# Antibody Fv mutants against a Velvet domain-containing protein

The target is a Velvet domain-containing protein from Glomeromycetes, possibly just one domain of it.

Target sequence: MAISSSSDRHLSHFVLESLPPMIYRLEVSQQPIRARMCGFGDKDRRPIDPPPVVRLLVSTADGTPVPESSVDHSMMIVHAGLWSENRTEERSLVINPSSIPTQSTGPSSTVMSLNAPSCTRNLMGHCTSSAYVLNNNLGQQGIYFIFQDLSVRTEGTFTLKFSFCDVKGLLVRSLSGYTNSRGSVAAEVYSAPFKVYSAKKFPGMTGTKRAT

Starting Fv, with heavy chain (HC) and light chain (LC) each numbered sequentially: VH: DVQLQESGPSLVKPSQTLSLTCSVTGDSRDLVGWSWIRKFPGNRLEYMGFVNSDGLTAYNPSLKSRISITRDTSKNQYYLDLNSVTTEDTATYYCANLAKDYWGQGTLVTVSA VL: DIVLTQSPATLSVTPGNSVSLSCRASQSIRTFLHWYQQKSHESPRLLIKYASILESGIPSRFSGSGSGTDFTLSINSVETEDFGMYFCQQPFTNAYTFGGGTKLEIK

A model of the two together, with the target as the first chain:
């Protein structure tokens, strides 16, 4: 059914213009190795080292690579989430220890109902990255997403889950009235496990220099 | 090195099913999609369809009611079935990975009573 | 279906001269057009991908241009090894199609 009038013909053409069906795949091109925990204070953030870098690979449905010049990357994003080492549990939220009533464990306290524990984010920093276009050694362009300032509040061993979405495709579907569901993730990948250390145990930065 | 080889009957009777196999040898683990293309007498090419490593298929609409492309990943083999053939299905059939421009050498299938 | 119309159907050329082959799409396919060569008794061979990107190993006398609906394959200084069939092909939709072909032959 046509959904446009003559006065909206230009916008309706844009909205109804088909996008070529593409296959997306993510690669982690620079793995996180370690981090120093940043705790629950407001100030001392220690980024994951080295900064994770994710590459997007785009192909036509048969697997033929699509060059960057044939892809509109202006509204492409990747989101980073914090997951358990074995990839089974989301670890993005954690109970703030300062919100736990310490008197609730005491025998004379009945005040727990007044101070319920609160959750806060465990993965801090800019968890959503926009596309960069970079050339490799062979002059081939690639689409990359860089996470320069992610940090983790608590010690442990984790993975990052990277989820790719093209917001332009979601906007076109939303304007066309296709579905109420907006969480269309087109590709995902997990990092290798990385360890988050307490300040006392932190072994220092990776052998890969940050200036590189 | 990756090599593709088509195999199957060279003669099929009308109304039968044409069944071809594409056997892939060599290190093909990074290859995603496998296509079937045919060349008619008169040198016209027709794209028939593909199957991806994820099981996604797409078929030429003119063949959609008659075609099936399947895979056996344990054997590294890809199959074309074309039902209810007529003499107009006489062609040289190729399997290909278009991403790397790998093609089999082609197999001529004649449909004749 | 996206129809690709190639012209001319046959093109005769003396080696050393330059030629251009045309492919017109029935609707815009942006730059999603590939060019293939097929010589007698051989499988097709990719020359140009995405309208203008020369495939590795293909001589630089081949070039491609165009976008939208009108595309051109150019061969500068045709060599005797270039004679054969040339096809355009679109991967814009999952219903891939080929053009009808242009035969390049010696004059």

All structures here are predicted, and every verdict on binding is computed from them rather than measured.

## The CDRs along the target's T60–S70 stretch

HC A99N/LC Y50T is far less likely to bind than the starting design, by the model. In the start, HC A99 in CDR-H3 rests against target T64, while LC Y50 in CDR-L2 lies along target T64, P65, V66 and P67 and hydrogen-bonds to the P65 backbone. Threonine is probably too short to cover that proline-rich surface, though the mutant has no reliable pose to confirm it. The start remains the incumbent.

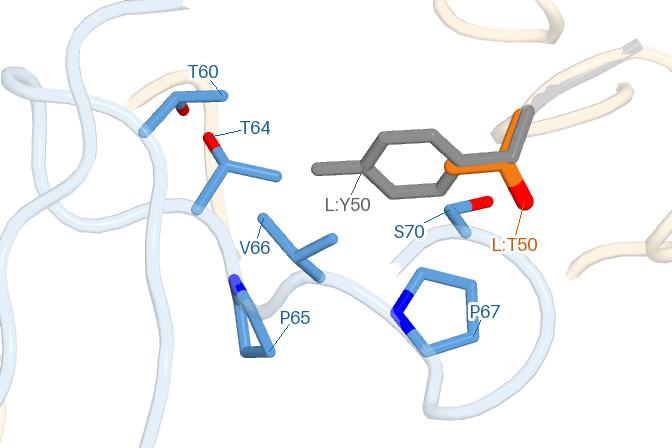
LC Y50T, with the mutant laid onto the earlier pose near target T64–P67; in close-ups, old side chains are gray, new ones orange and target residues blue. Dashes in these pictures mark polar contacts in a single prediction; the discussion ignores those that don't recur across predictions.

With HC L56F/LC T31A/LC F32K, the predicted chance of binding falls sharply. In the incumbent's CDR-L1, T31 hydrogen-bonds to target S70 and F32 nestles against target M22, T60, V66 and S70; HC L56 only grazes target A61. The model cannot place the mutant with confidence. Alanine lacks the hydroxyl and lysine brings charge to a largely nonpolar patch, so either could contribute.

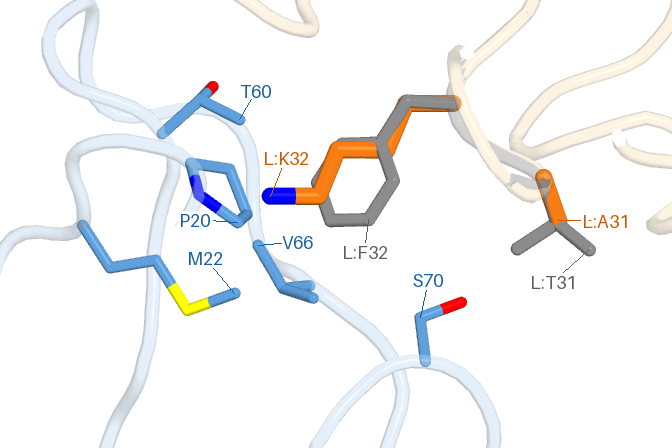
LC F32K and LC T31A, overlaid on the earlier pose beside target M22, T60, V66 and S70.

The model rates HC A99W/LC Y96I much less likely to bind. LC Y96 in CDR-L3 sits against target D62 and hydrogen-bonds to both its side chain and its backbone. Isoleucine offers no polar group in return, and tryptophan may crowd target T64 where HC A99 fitted. No dependable pose emerges to distinguish these explanations.

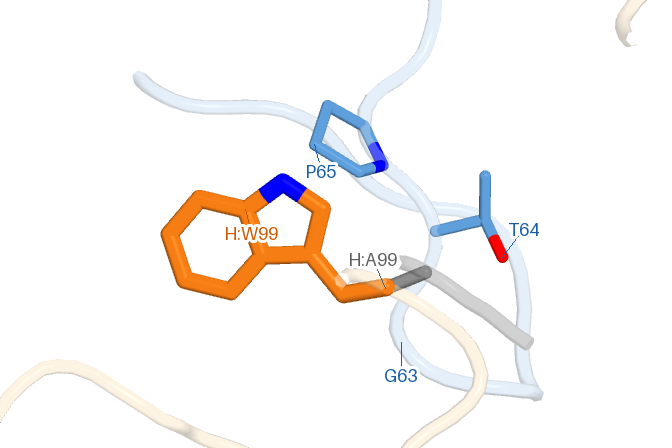
HC A99W beside target G63, T64 and P65.

HC N52G/HC L98N/LC Y50K also comes out far less likely to bind, by the model, with its placement unresolved. Glycine removes the side chain through which HC N52 bonds to the target A61 backbone. Lysine replaces the LC Y50 ring with a flexible, charged chain, plausibly a poor partner for valine and proline. HC L98 had only brushed target D62 and T64.

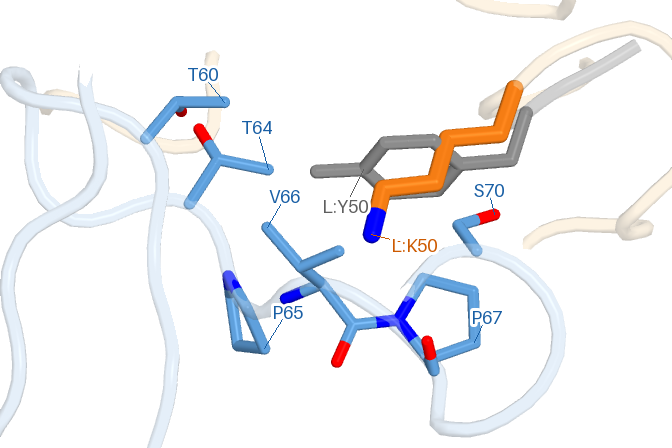
LC Y50K, superposed on the earlier pose along target T64–P67 and S70.

For HC N52G/LC F92L/LC Y96F, modelled binding is again much less likely. The side-chain bond to target A61 is forfeited, and LC 92 gives up the ring that lay on target P20. LC Y96F keeps its ring but drops the hydroxyl available to target D62. With no trustworthy pose and no separate tests, the cost of that hydroxyl stays uncertain.

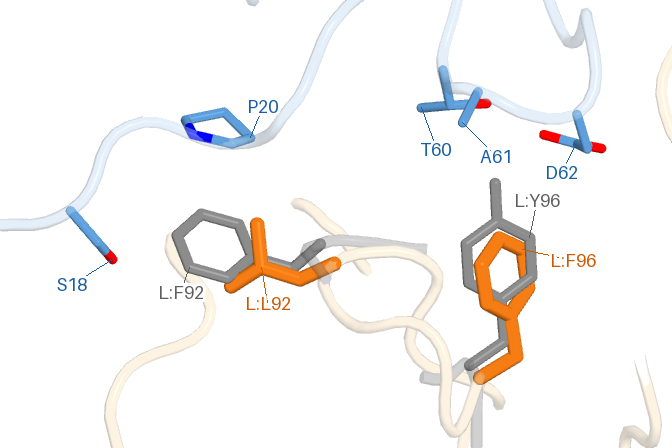
LC Y96F and LC F92L, laid onto the earlier pose near target P20, T60, A61 and D62.

## CDR-H2 and its neighbors at target A61 and D62

HC F50L/HC L56K/LC N94D is more likely to bind, by the model, and becomes the incumbent. HC L50 touches target A61 and D62 as the phenylalanine did, LC D94 keeps the contact with target P21, and HC K56 has no consistent partner. The gain in contacts comes at unmutated LC Y96, which now leans on target A61 and bonds to its backbone. The smaller leucine may let this loop settle differently, but no one mutation can be credited.

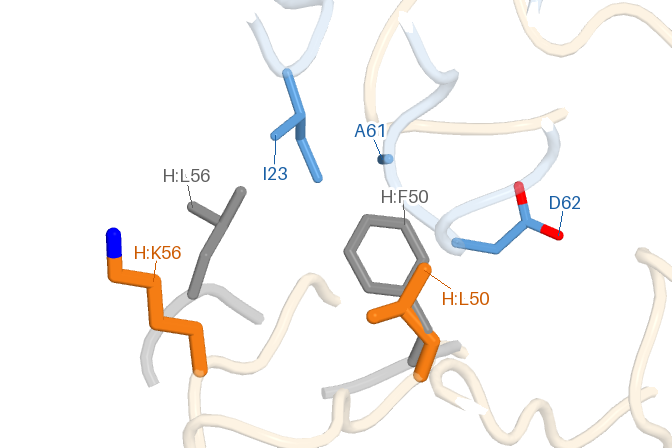
HC F50L and HC L56K with target I23, A61 and D62.

Against this incumbent, HC L98F/LC F32Y/LC F92D is predicted to be far less likely to bind, and it finds no convincing pose. Aspartate puts a charge where LC F92 met the nonpolar ring of target P20. The added hydroxyl at LC 32 may be awkward near target M22 and V66, and HC 98 grows bulkier at a previously marginal contact.

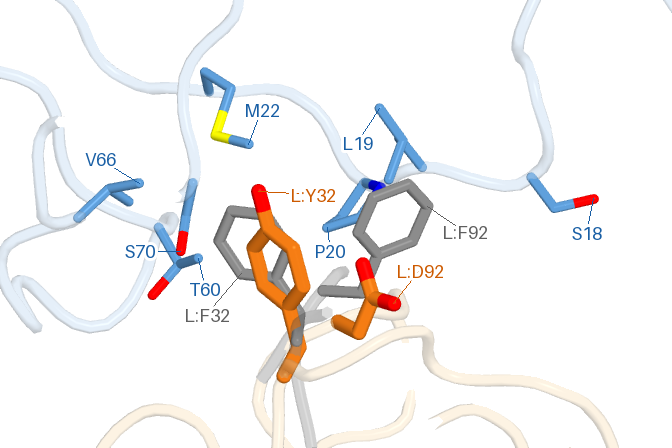
LC F32Y and LC F92D among target P20, M22, T60 and V66.

HC L50Y/HC L98R/LC S28T leaves binding much less likely in the model. HC L98 and LC S28 barely reached the target, the latter at E17, whereas HC L50 sat against target A61 and D62. Phenylalanine fitted there earlier, so tyrosine's hydroxyl or the long, charged HC R98 may be the obstacle. The pose is too uncertain to tell.

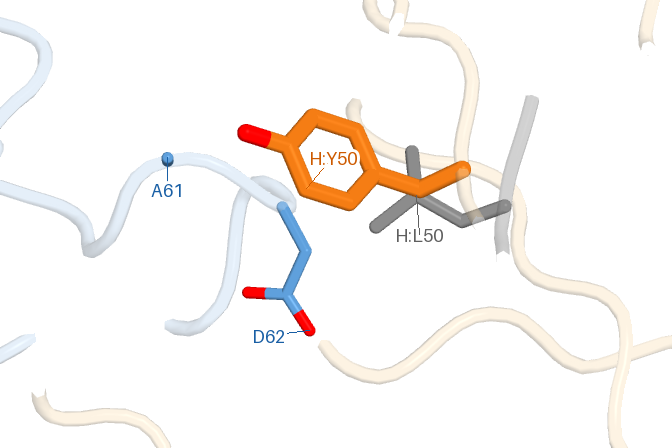
HC L50Y next to target A61 and D62.

The model finds HC G33A/HC L50F/LC S52N more likely to bind, so it takes over as incumbent. In CDR-H1, G33 shared a backbone hydrogen bond with target D62; A33 instead packs against that residue. The restored HC F50 still covers target A61 and D62, and LC 52 has no steady contact before or after. Elsewhere, LC R30 gains a bond to the target S18 backbone and LC F92 reaches target P21, while LC F32 leaves target S70. The new methyl may tighten the fit, though its effect is not isolated.

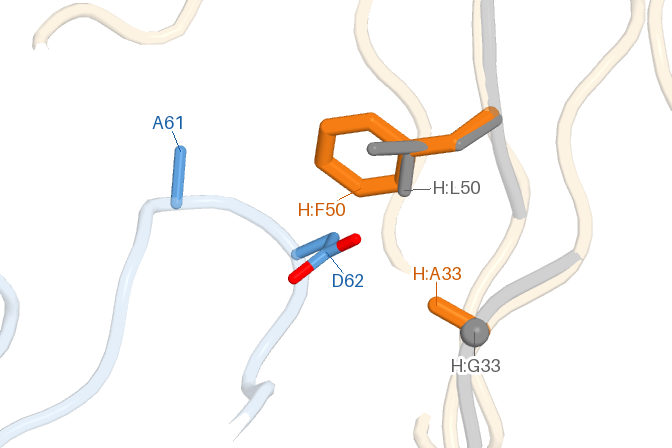
HC L50F and HC G33A at target A61 and D62, with the old binder laid onto the new pose.

## LC aromatics and the surrounding loops

HC K56L/LC Y50E/LC Y96K is far less likely to bind than the incumbent, by the model. In the incumbent's pose, HC K56 now bonds to the target A61 backbone, LC Y50 covers target V66, P67 and S70, and LC Y96 bonds to target T60 as well as D62. The mutant replaces all these side chains and cannot be docked confidently. Lysine at LC 96 could in principle pair with D62, but complementary charge does not rescue this combination.

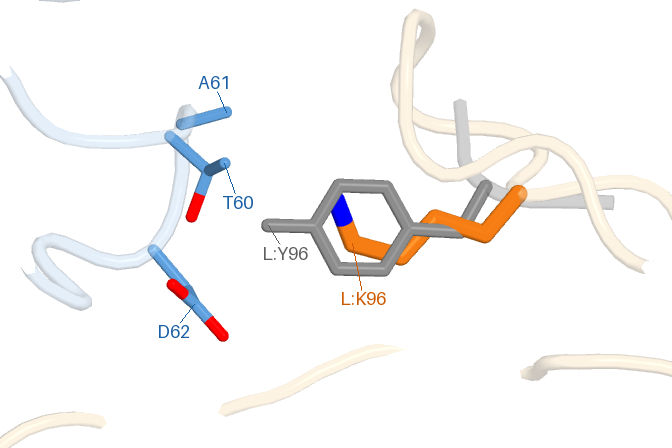
LC Y96K, placed on the earlier pose beside target T60, A61 and D62.

HC F50I/LC I53F/LC Y96Q lowers the predicted likelihood of binding, and the incumbent stays. LC Q96 still hydrogen-bonds to target D62, but loses the tyrosine's packing and its bonds to T60 and the D62 backbone. HC I50 keeps target D62 and loses A61, and LC F92 slips off target P21. New contacts, including LC F53 on target P67 and HC L98 on D62, apparently do not compensate. A polar group alone seems an incomplete substitute for LC Y96.

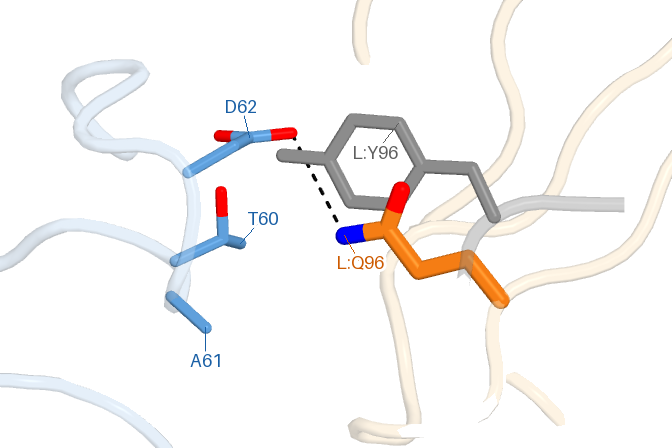
LC Y96Q facing target T60, A61 and D62.

By the model, LC F32L/LC Y50L is much less likely to bind. LC L32 retains target M22 and LC L50 retains target P67, but neither reaches V66, and L50 also loses S70. Further away, HC F50 parts from target D62, HC A99 from T64 and LC R30 from S18. Both leucines are hydrophobic, which suggests that the breadth of the rings matters to seating the whole Fv.

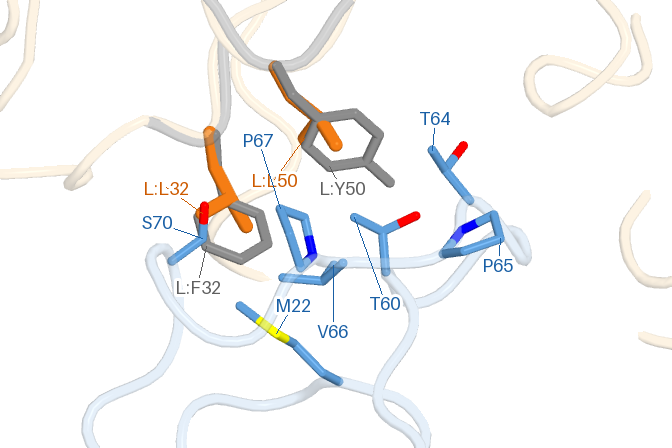
LC Y50L and LC F32L near target M22, V66, P67 and S70, with the old binder overlaid on the new pose.

LC T31L/LC F92Y raises the modelled chance of binding and is carried forward as the incumbent. LC T31 had come to merely skim target S70, and the longer leucine rests against it. LC Y92 covers target P20, P21 and M22 just as phenylalanine did, so the contacts show no role for its hydroxyl. Better packing at S70 is a plausible, unisolated cause.

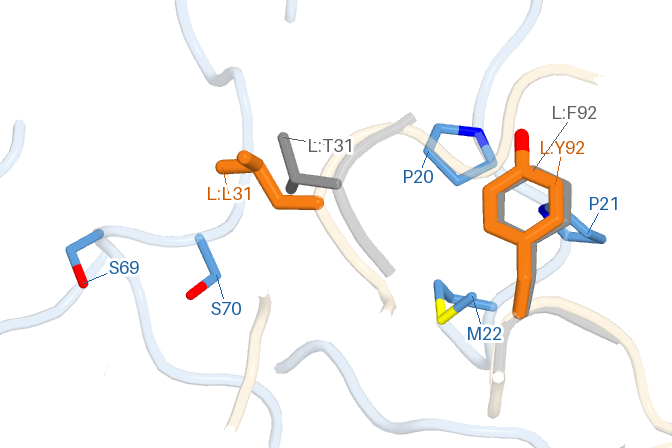
LC F92Y and LC T31L with target P20–M22, S69 and S70.

## CDR-H2, CDR-L2 and CDR-L3 around target T60–P67

HC F50Y/HC K56I is far less likely to bind, the model predicts. HC Y50 touches target A61 but no longer D62, and HC I56 cannot make the lysine's side-chain bond to A61. LC R30 and LC Y96 also lose their bonds to target S18 and T60, respectively. Tyrosine at HC 50 has now appeared in two poor mutants, hinting that its hydroxyl disturbs the fit.

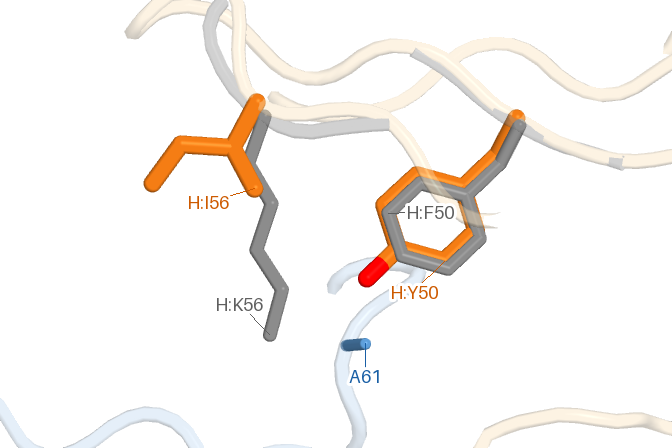
HC F50Y and HC K56I beside target A61, with the old binder superposed on the new pose.

With LC Y50S/LC Y96G, predicted binding becomes far less likely and no reliable pose forms. Serine is too small to span target V66, P67 and S70, and glycine has no side chain to offer target T60 and D62. Removing both rings probably strips away much of the light chain's grip.

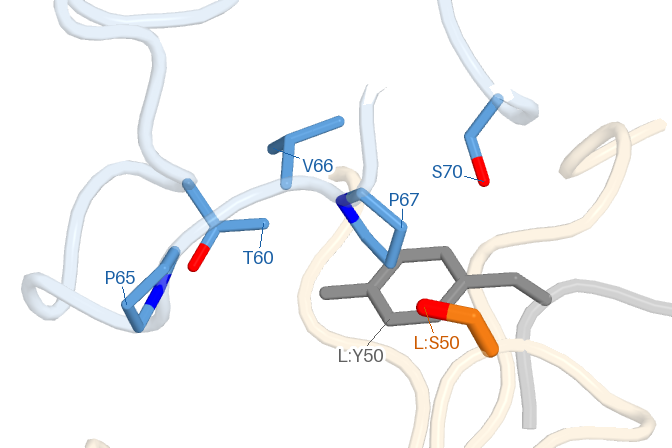
LC Y50S, laid onto the earlier pose near target V66, P67 and S70.

## The resulting interface

The best design is the incumbent that carries HC G33A/HC L56K/LC T31L/LC S52N/LC F92Y/LC N94D relative to the start. By the model, it is far more likely to bind than the starting Fv, and its interface is predicted with confidence.

Final sequence: VH: DVQLQESGPSLVKPSQTLSLTCSVTGDSRDLVAWSWIRKFPGNRLEYMGFVNSDGKTAYNPSLKSRISITRDTSKNQYYLDLNSVTTEDTATYYCANLAKDYWGQGTLVTVSA VL: DIVLTQSPATLSVTPGNSVSLSCRASQSIRLFLHWYQQKSHESPRLLIKYANILESGIPSRFSGSGSGTDFTLSINSVETEDFGMYFCQQPYTDAYTFGGGTKLEIK

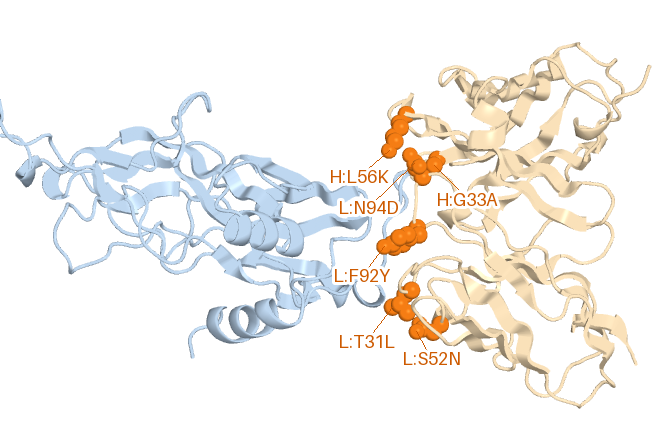
The whole final complex, with the target pale blue, the binder pale orange and side chains that differ from the start as orange spheres.

The predictions favor broad aromatic faces on the target's nonpolar loop surfaces: LC F32 on M22, T60 and V66, LC Y50 on V66, P67 and S70, and phenylalanine or tyrosine at LC 92 on P20–M22. At target D62 they favor LC Y96, which combines packing with hydrogen bonds to D62 and T60, alongside a small HC A33 and phenylalanine or leucine at HC 50. Around these, HC K56 and LC R30 bond to the target backbone at A61 and S18, HC A99 and LC P91 fit against T64 and T60, and LC L31 covers S70.

The model disfavors mutants that shrink or charge the LC aromatics, put tyrosine at LC 32 or HC 50, or replace HC N52, L98 or A99. Because every mutant combines several mutations, these preferences are inferred from combinations, with the most repeated support for keeping LC Y50 and LC Y96.